Interviewer: Which surface of the target does this binder cover?

Designer: It lies across a helix and the neighbouring loops of Endonuclease III from Methanomicrobia, a patch that mixes nonpolar and charged side chains. All structures and outcomes here come from computation, not experiment.

Interviewer: The target sequence is: MKADSSINPEASREPNSSDTHFDGSNFDFSQKGVYCLIFENHEYALQVGKKGEFSFKRGYHIYVGSALGPGGLKRMQRHIRLSRDKDKNPKWHVDYLHFCSAFRLVSAVCAATPERLECMLAGAIGGPCIPGFGCTDCKCRSHLFSREKYPLSDLSGAFEGLGLRPFVLEF

The starting binder, 74 residues long, is: MDREAYERLRARLGGMSDREVRQFILDFPYDEFGEEEDYEEFTRAFIAMYRVFREEGKDALAREVLEFYNELMR

Here is the predicted structure of the unmutated complex.
Amino acid sequence: MKADSSINPEASREPNSSDTHFDGSNFDFSQKGVYCLIFENHEYALQVGKKGEFSFKRGYHIYVGSALGPGGLKRMQRHIRLSRDKDKNPKWHVDYLHFCSAFRLVSAVCAATPERLECMLAGAIGGPCIPGFGCTDCKCRSHLFSREKYPLSDLSGAFEGLGLRPFVLEF
Amino acid sequence: MDREAYERLRARLGGMSDREVRQFILDFPYDEFGEEEDYEEFTRAFIAMYRVFREEGKDALAREVLEFYNELMR
């Protein structure tokens, strides 16, 4: 049954660079790293668990995350897949953005690193933000930043300033 | 941080031994950290130190700066 080669019997196998669904890039998403998710959004108010209501200005929002656990930057790929397919229930605060019709994931930026650079990258991005978002385990002001204009070049600069080589995905 | 402020920091750090840098980090008044302006100044200083040491090839010191920053931010 050759036509079923797209059906993978290995339950633990995940789509990755060998699957080439991400345009044949040689980036290895199994590496540990740090990443940003860039959402475009309309003005919106979102209820986030017990923390009350967050207000989002129209424009873009940048979420900063780390991928230092098992599987590495496949965690970022999970966000991309969730945004596209909405095939699992939200688990983390950023997951709720994937399900909100006011938000659309428009790009992601990542870099491979074994170092814990999430908080320092958030600091390097800086500026207007949603206070406390994504900061359960740290004292950062926020891990979700607001921008009026598409922030890709500014993000690349923040990554490069920390010695990171940014890899960009646009949707 | 503007370019002049960055270059002044770079010159200051370049005049310090590794021991002096470590003591400067340990003596940093993070216990008084709690206001937004202090947070931003503190964070900019650590990012700038990290950048300087990475650019100068002092990777061990850059790693120490990063580790200390992460401990303060826990």
């Amino acid at each position: 049954m050759k036509a079923d080669s797209s059906i993978n019997p290995e339950a633990s196998r995940e789509p990755n660079s060998s699957d080439t669904h991400f345009d044949g890039s040689n980036f290895d998403f199994s590496q540990k790293g740090v990443y940003c998710l860039i959402f475009e959004n309309h003005e919106y108010a979102l209820q986030v668990g017990k923390k009350g209501e967050f207000s989002f200005k129209r424009g873009y929002h940048i979420y900063v995350g780390s991928a230092l656990g098992p599987g590495g930057l496949k965690r970022m790929q999970r966000h991309i897949r969730l945004s596209r397919d909405k095939d699992k229930n939200p688990k983390w605060h950023v997951d709720y953005l994937h399900f909100c019709s006011a938000f659309r994931l428009v790009s992601a930026v990542c870099a491979a690193t074994p170092e814990r650079l999430e908080c320092m990258l958030a600091g390097a991005i800086g500026g207007p933000c949603i206070p406390g978002f994504g900061c359960t385990d740290c004292k950062c002001r926020s891990h979700l930043f607001s921008r009026e204009k598409y922030p890709l070049s500014d993000l690349s600069g923040a990554f490069e300033g920390l010695g990171l080589r940014p890899f960009v995905l646009e949707f | 941080m503007d370019r002049e402020a960055y270059e002044r920091l770079r010159a200051r750090l370049g005049g310090m031994s590794d021991r002096e840098v470590r003591q400067f980090i340990l003596d940093f008044p993070y216990d008084e950290f709690g206001e937004e302006e202090d947070y931003e100044e503190f964070t900019r200083a650590f990012i700038a130190m990290y950048r300087v040491f990475r650019e100068e090839g002092k990777d061990a010191l850059a790693r120490e700066v990063l580790e200390f920053y992460n401990e303060l931010m826990r």

The first step combines Q23R, G34A, E36Q and E40R. Is that variant going to bind worse?

Designer: No, it is predicted to bind better, and it becomes the baseline, the design that further substitutions build on. Binder E36 and E40 give up salt bridges to target R141, and the pose shifts. R40, on the binder's fourth helix, lies against target I125 and G126 and hydrogen bonds to the I125 backbone. That may outweigh having the positive target R147 nearby, though no single substitution can take the credit. Binder positions 23 and 34 make no steady contact.

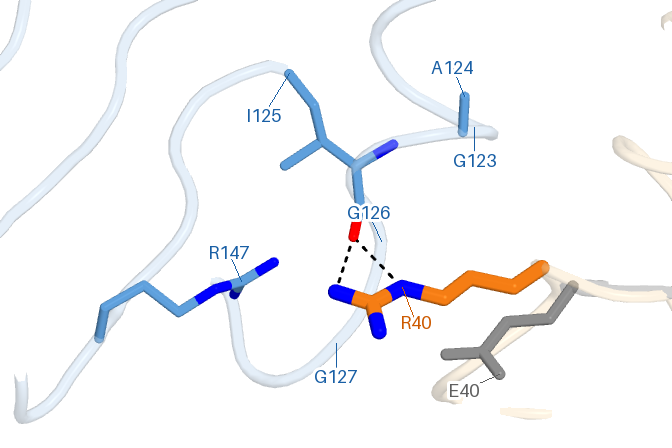
E40R with the old binder laid onto the new pose, showing the old side chain in gray, the new in orange, and target residues including I125, G126 and R147 in blue. Throughout, dashed lines are the polar contacts of just the one model drawn; the description keeps to bonds found in a majority of the models.

Interviewer: In which direction do F46Y and Y69I push binding?

Designer: Sharply downward in the prediction, so the baseline stays. Binder F46 only grazes target M120, while Y69, on the fifth helix, rests on target C119 and M120. Isoleucine may cover these sulfur-bearing side chains less well than a ring, but the variant has no reliable pose, and either substitution could be responsible.

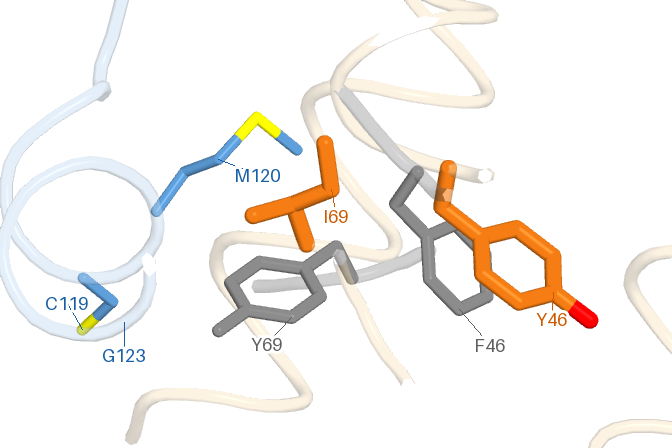
Y69I and F46Y laid onto the earlier pose, with target C119, M120 and G123.

Interviewer: What's L72Y likely to do to binding?

Designer: Likely nothing, by the prediction, and it isn't kept. Binder L72 brushes target K139, and the tyrosine makes a backbone hydrogen bond to it. The pose shifts, with binder Y39 and Y50 gaining contacts while R40 leaves target G126, for no net benefit.

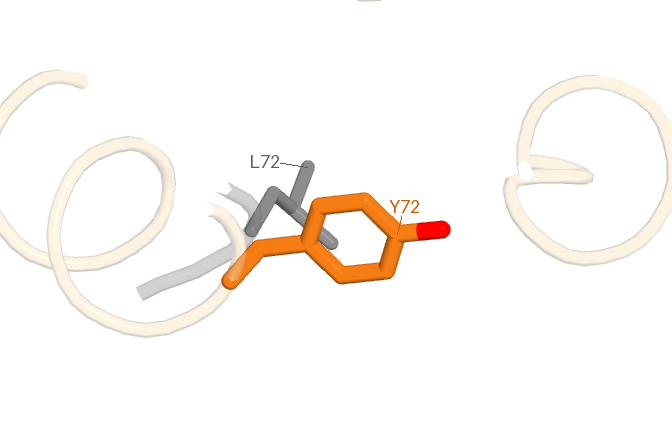
L72Y, with no target residue close enough to draw.

Interviewer: Would E37Y, D38S, R40H and R74P strengthen the binder's grip?

Designer: No, the modelled grip weakens, and they are dropped. Histidine is shorter than arginine and may not reach the backbone of target I125. The other substitutions fall in binder loops with little direct contact, but without a trustworthy pose the cause stays open.

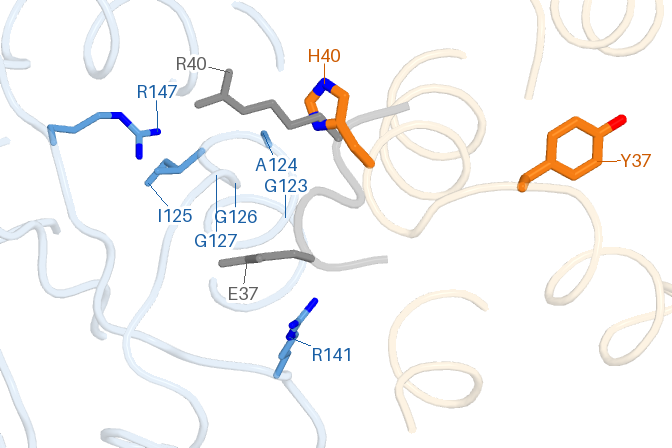
R40H and E37Y, with target I125, G126, R141 and R147.

Interviewer: Is E37Y with I47Y a neutral change?

Designer: No, it is predicted to be very detrimental, so the baseline holds. Binder E37 has no steady contact, whereas I47, on the fourth helix, nestles among target M120, A124 and L162. A large ring with a polar tip plausibly doesn't fit that nonpolar spot, although I47Y isn't isolated and the variant can't be placed with confidence.

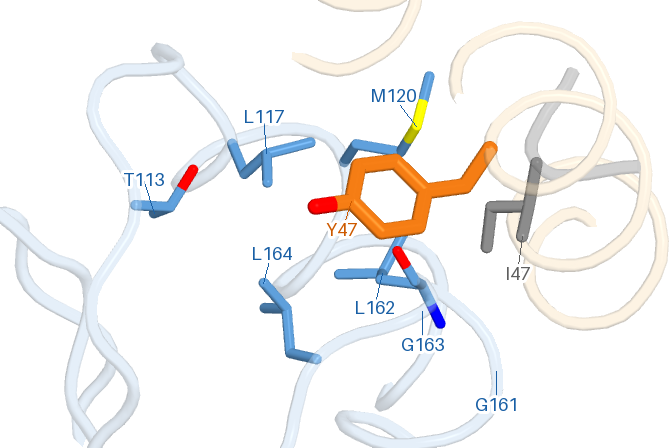
I47Y laid onto the earlier pose, with target L117, M120 and L162.

Interviewer: After Y50R, does the binder attach better than before?

Designer: Yes, it is computed to attach better, and R50 joins the baseline. The tyrosine, also on the fourth helix, leans on target L117. Arginine instead forms a salt bridge with target E115 and a hydrogen bond to the backbone of target L162. Its long, positively tipped side chain seems to suit the polar groups bordering the nonpolar patch, even though binder L66 loses touch with target R116.

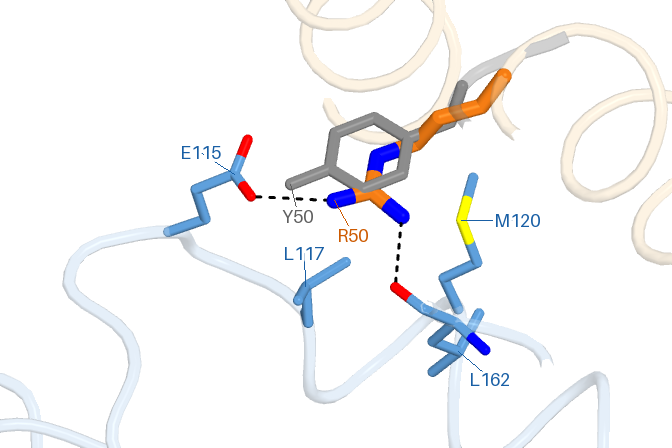
Y50R, with target E115, L117, M120 and L162.

Interviewer: Is the F42I variant going to bind worse?

Designer: No, about equally in the model, and F42 stays. This position is on the binder's fourth helix too, but neither side chain steadily touches the target.

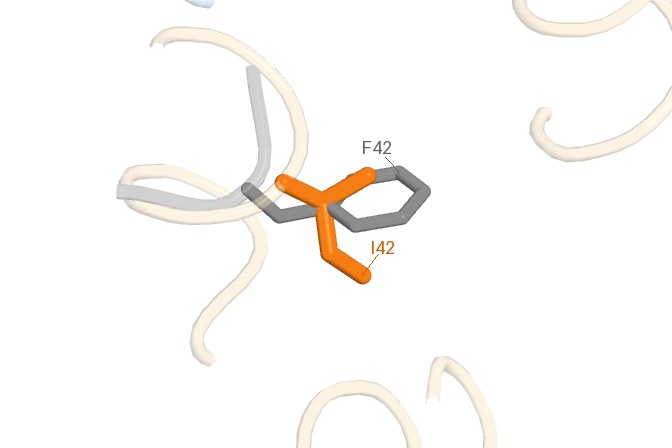
F42I, with no target residue near enough to show.

Interviewer: Which way do E37T and Y69F push binding?

Designer: Nowhere; predicted binding stays put, as does the baseline. Binder position 37 skims target R141 either way. Phenylalanine covers target C119 and M120 as tyrosine does, which suggests that the hydroxyl is dispensable.

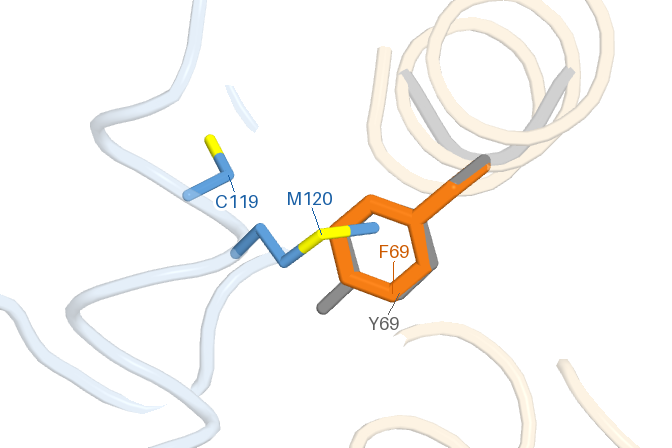
Y69F, with target C119 and M120.

Interviewer: What are D2S, Y39I and V52I likely to do?

Designer: Likely enhance binding, the prediction says, and all three are carried forward. In the baseline's model, binder loop residue Y39 lies against target C140 and R141 and hydrogen bonds to the R141 backbone. Isoleucine sits on target G123 instead, where the lack of a side chain allows a close approach. Binder R40 and T43 gain contact with target I125 and A124, respectively. Binder positions 2 and 52 make no steady contact, so Y39I is the likeliest contributor, though it isn't isolated.

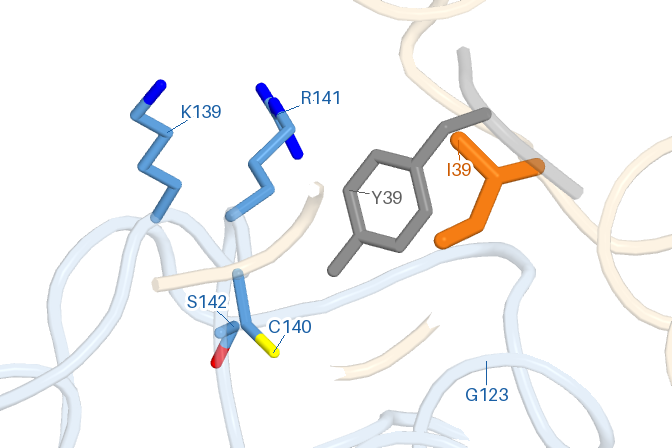
Y39I, with target G123, C140 and R141.

Interviewer: Would R40V, L66D and Y69V tighten the grip?

Designer: No, the expected grip is far weaker, and none is kept. Binder R40 lies along target A124, I125 and G126, binder L66 against target E115, L117 and M120, and binder Y69 over target C119 and M120. No dependable pose emerges. The valines probably fall short, and aspartate would bring a negative charge to a greasy surface beside target E115, but these effects can't be separated.

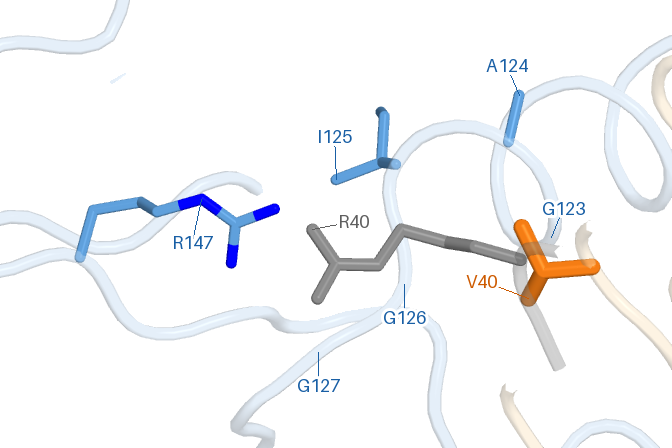
R40V laid onto the earlier pose, with target A124, I125, G126 and R147.

Interviewer: Is N70D neutral as far as binding goes?

Designer: No, it is computed to be highly detrimental, so N70 stays. This asparagine on the binder's fifth helix hydrogen bonds to the backbone of target R116. Aspartate touches R116 and forms a salt bridge with it, but lacks the amide that can donate to a backbone oxygen. The backbone bond appears to be worth much more here than the charge pair.

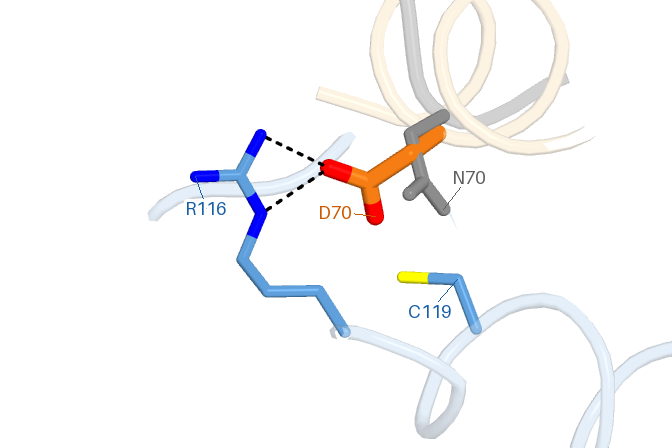
N70D, with target R116 and C119.

Interviewer: Does the binder attach better after M16L and E55R?

Designer: No, less well according to the prediction, and both are discarded. Binder position 16 is in a loop and 55 on the fourth helix. Neither holds a contact before or after, so the contacts don't explain this.

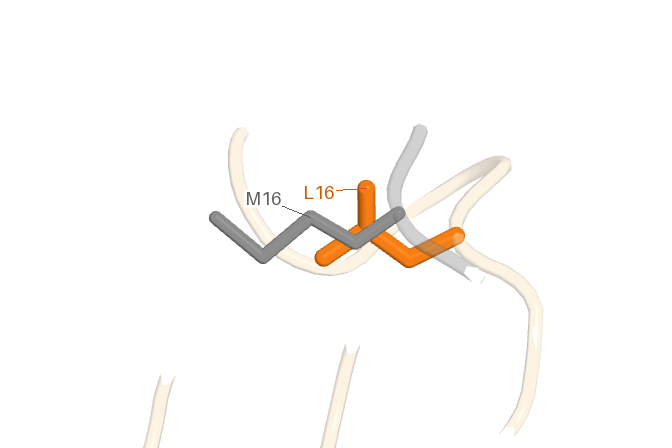
M16L, with no target residue in drawing range.

Interviewer: Is a variant with F28Y, E37T and I39M going to bind worse?

Designer: No, modelled binding is about equal, and the baseline is unchanged. All three sit in binder loops. Position 28 makes no steady contact, threonine loosens the touch on target R141, and methionine gives up the contact with target G123. That contact may therefore not be essential.

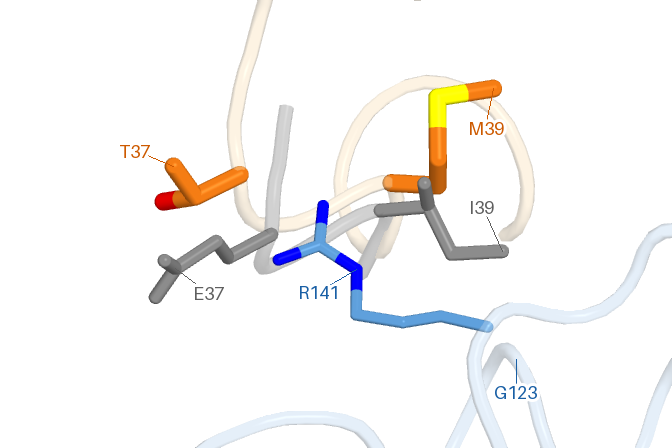
E37T and I39M, with target G123 and R141.

Interviewer: In which direction does R54K push binding?

Designer: Neither, in the prediction, so R54 remains. From the binder's fourth helix it hydrogen bonds to the backbone of target L162, and lysine loses that bond. It may be expendable because binder R50 can engage the same residue.

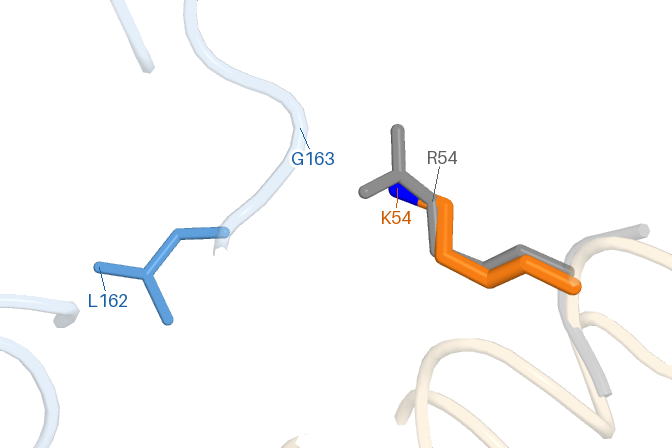
R54K, with target L162 and G163.

Interviewer: What are D38S, I39H and L72W likely to do?

Designer: They are expected to diminish binding, and aren't carried forward. Binder D38 loses its hydrogen bond to the backbone of target G127, position 39 leaves target G123, and binder R40 comes off target I125 and G126. Tryptophan gains a backbone hydrogen bond with target K139, and binder I47 and M73 add contacts, apparently too little to compensate.

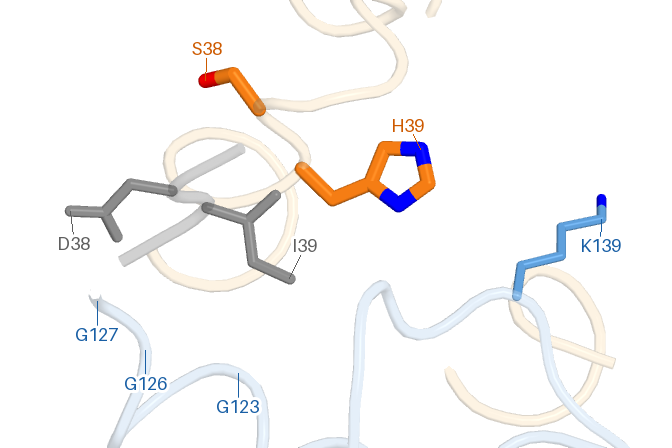
I39H and D38S, with target G123, G126, G127 and K139.

Interviewer: Would R51E strengthen the hold on the target?

Designer: No, it greatly weakens the predicted hold, and R51 stays. Both side chains, on the binder's fourth helix, merely graze target G161, so the contacts offer no explanation. Repulsion from nearby target E160 is one possibility.

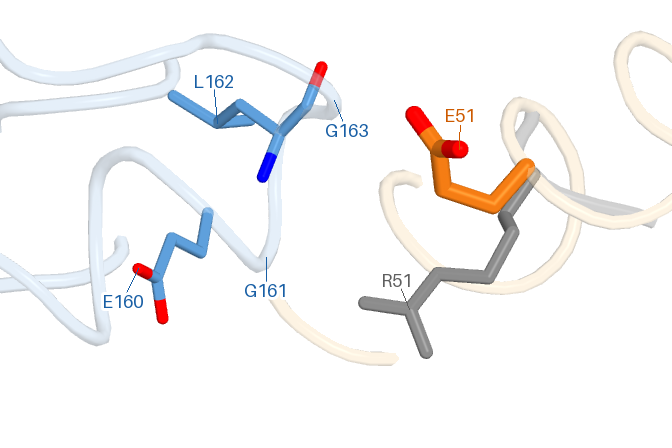
R51E, with target E160, G161 and L162.

Interviewer: Is Y30K with F53L a neutral step?

Designer: No, it is computed to be beneficial, and the pair enters the baseline. Y30, on the binder's third helix, just brushes target K139, while lysine makes no lasting contact. Binder position 53 has none before or after. With no new contact to point to, the reason is unclear.

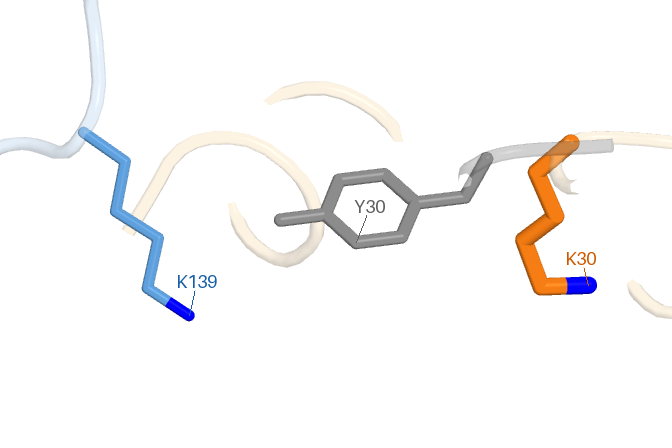
Y30K, with target K139.

Interviewer: After P29A and E37T, does the binder attach better?

Designer: No, it is predicted to attach less well, and neither is kept. These binder loop positions have no steady contact, yet binder I39 leaves target G123 and R40 leaves target I125 and G126, while binder I47 gains target A124. Since E37T also appears in neutral steps, losing the rigid proline may be what unsettles the fit.

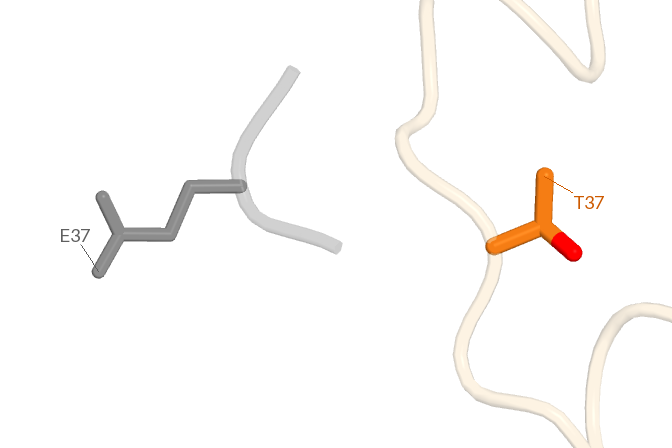
E37T with the old binder laid onto the new pose, and no target residue close enough to draw.

Interviewer: Which design comes out best overall?

Designer: The baseline carrying D2S, Q23R, Y30K, G34A, E36Q, Y39I, E40R, Y50R, V52I and F53L. It is predicted to bind far better than the start, with a confidently modelled interface.

Its sequence is: MSREAYERLRARLGGMSDREVRRFILDFPKDEFAEQEDIREFTRAFIAMRRILREEGKDALAREVLEFYNELMR

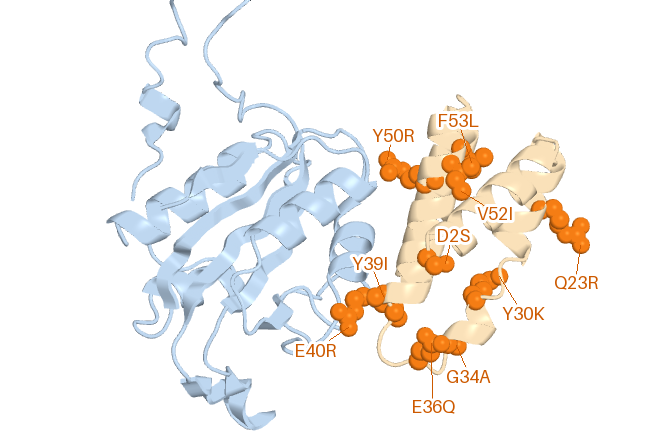
The whole final complex, with the target pale blue, the binder pale orange and the side chains that differ from the start as orange spheres.

Interviewer: So what does this target want from a binder?

Designer: The predictions favor a largely nonpolar cover over target M120 and its neighbours: compact T43 and I47, leucine at 66, an aromatic ring at 69, and M73, whose backbone also bonds to that of target K139. Around this cover they favor side chains that can donate hydrogen bonds to the target's backbone, namely N70 for target R116 and R50 for target L162, with R50 also pairing with target E115. Binder I39 and R40 fit along target G123 to G126, though their support comes from combined steps.

The clearest things to avoid are aspartate at binder position 70 and glutamate at 51, each very costly to predicted binding on its own. A bulky ring at 47, an acid at 66, and shorter side chains at 40 or branched ones at 69 are suspect too, but appear only alongside other substitutions.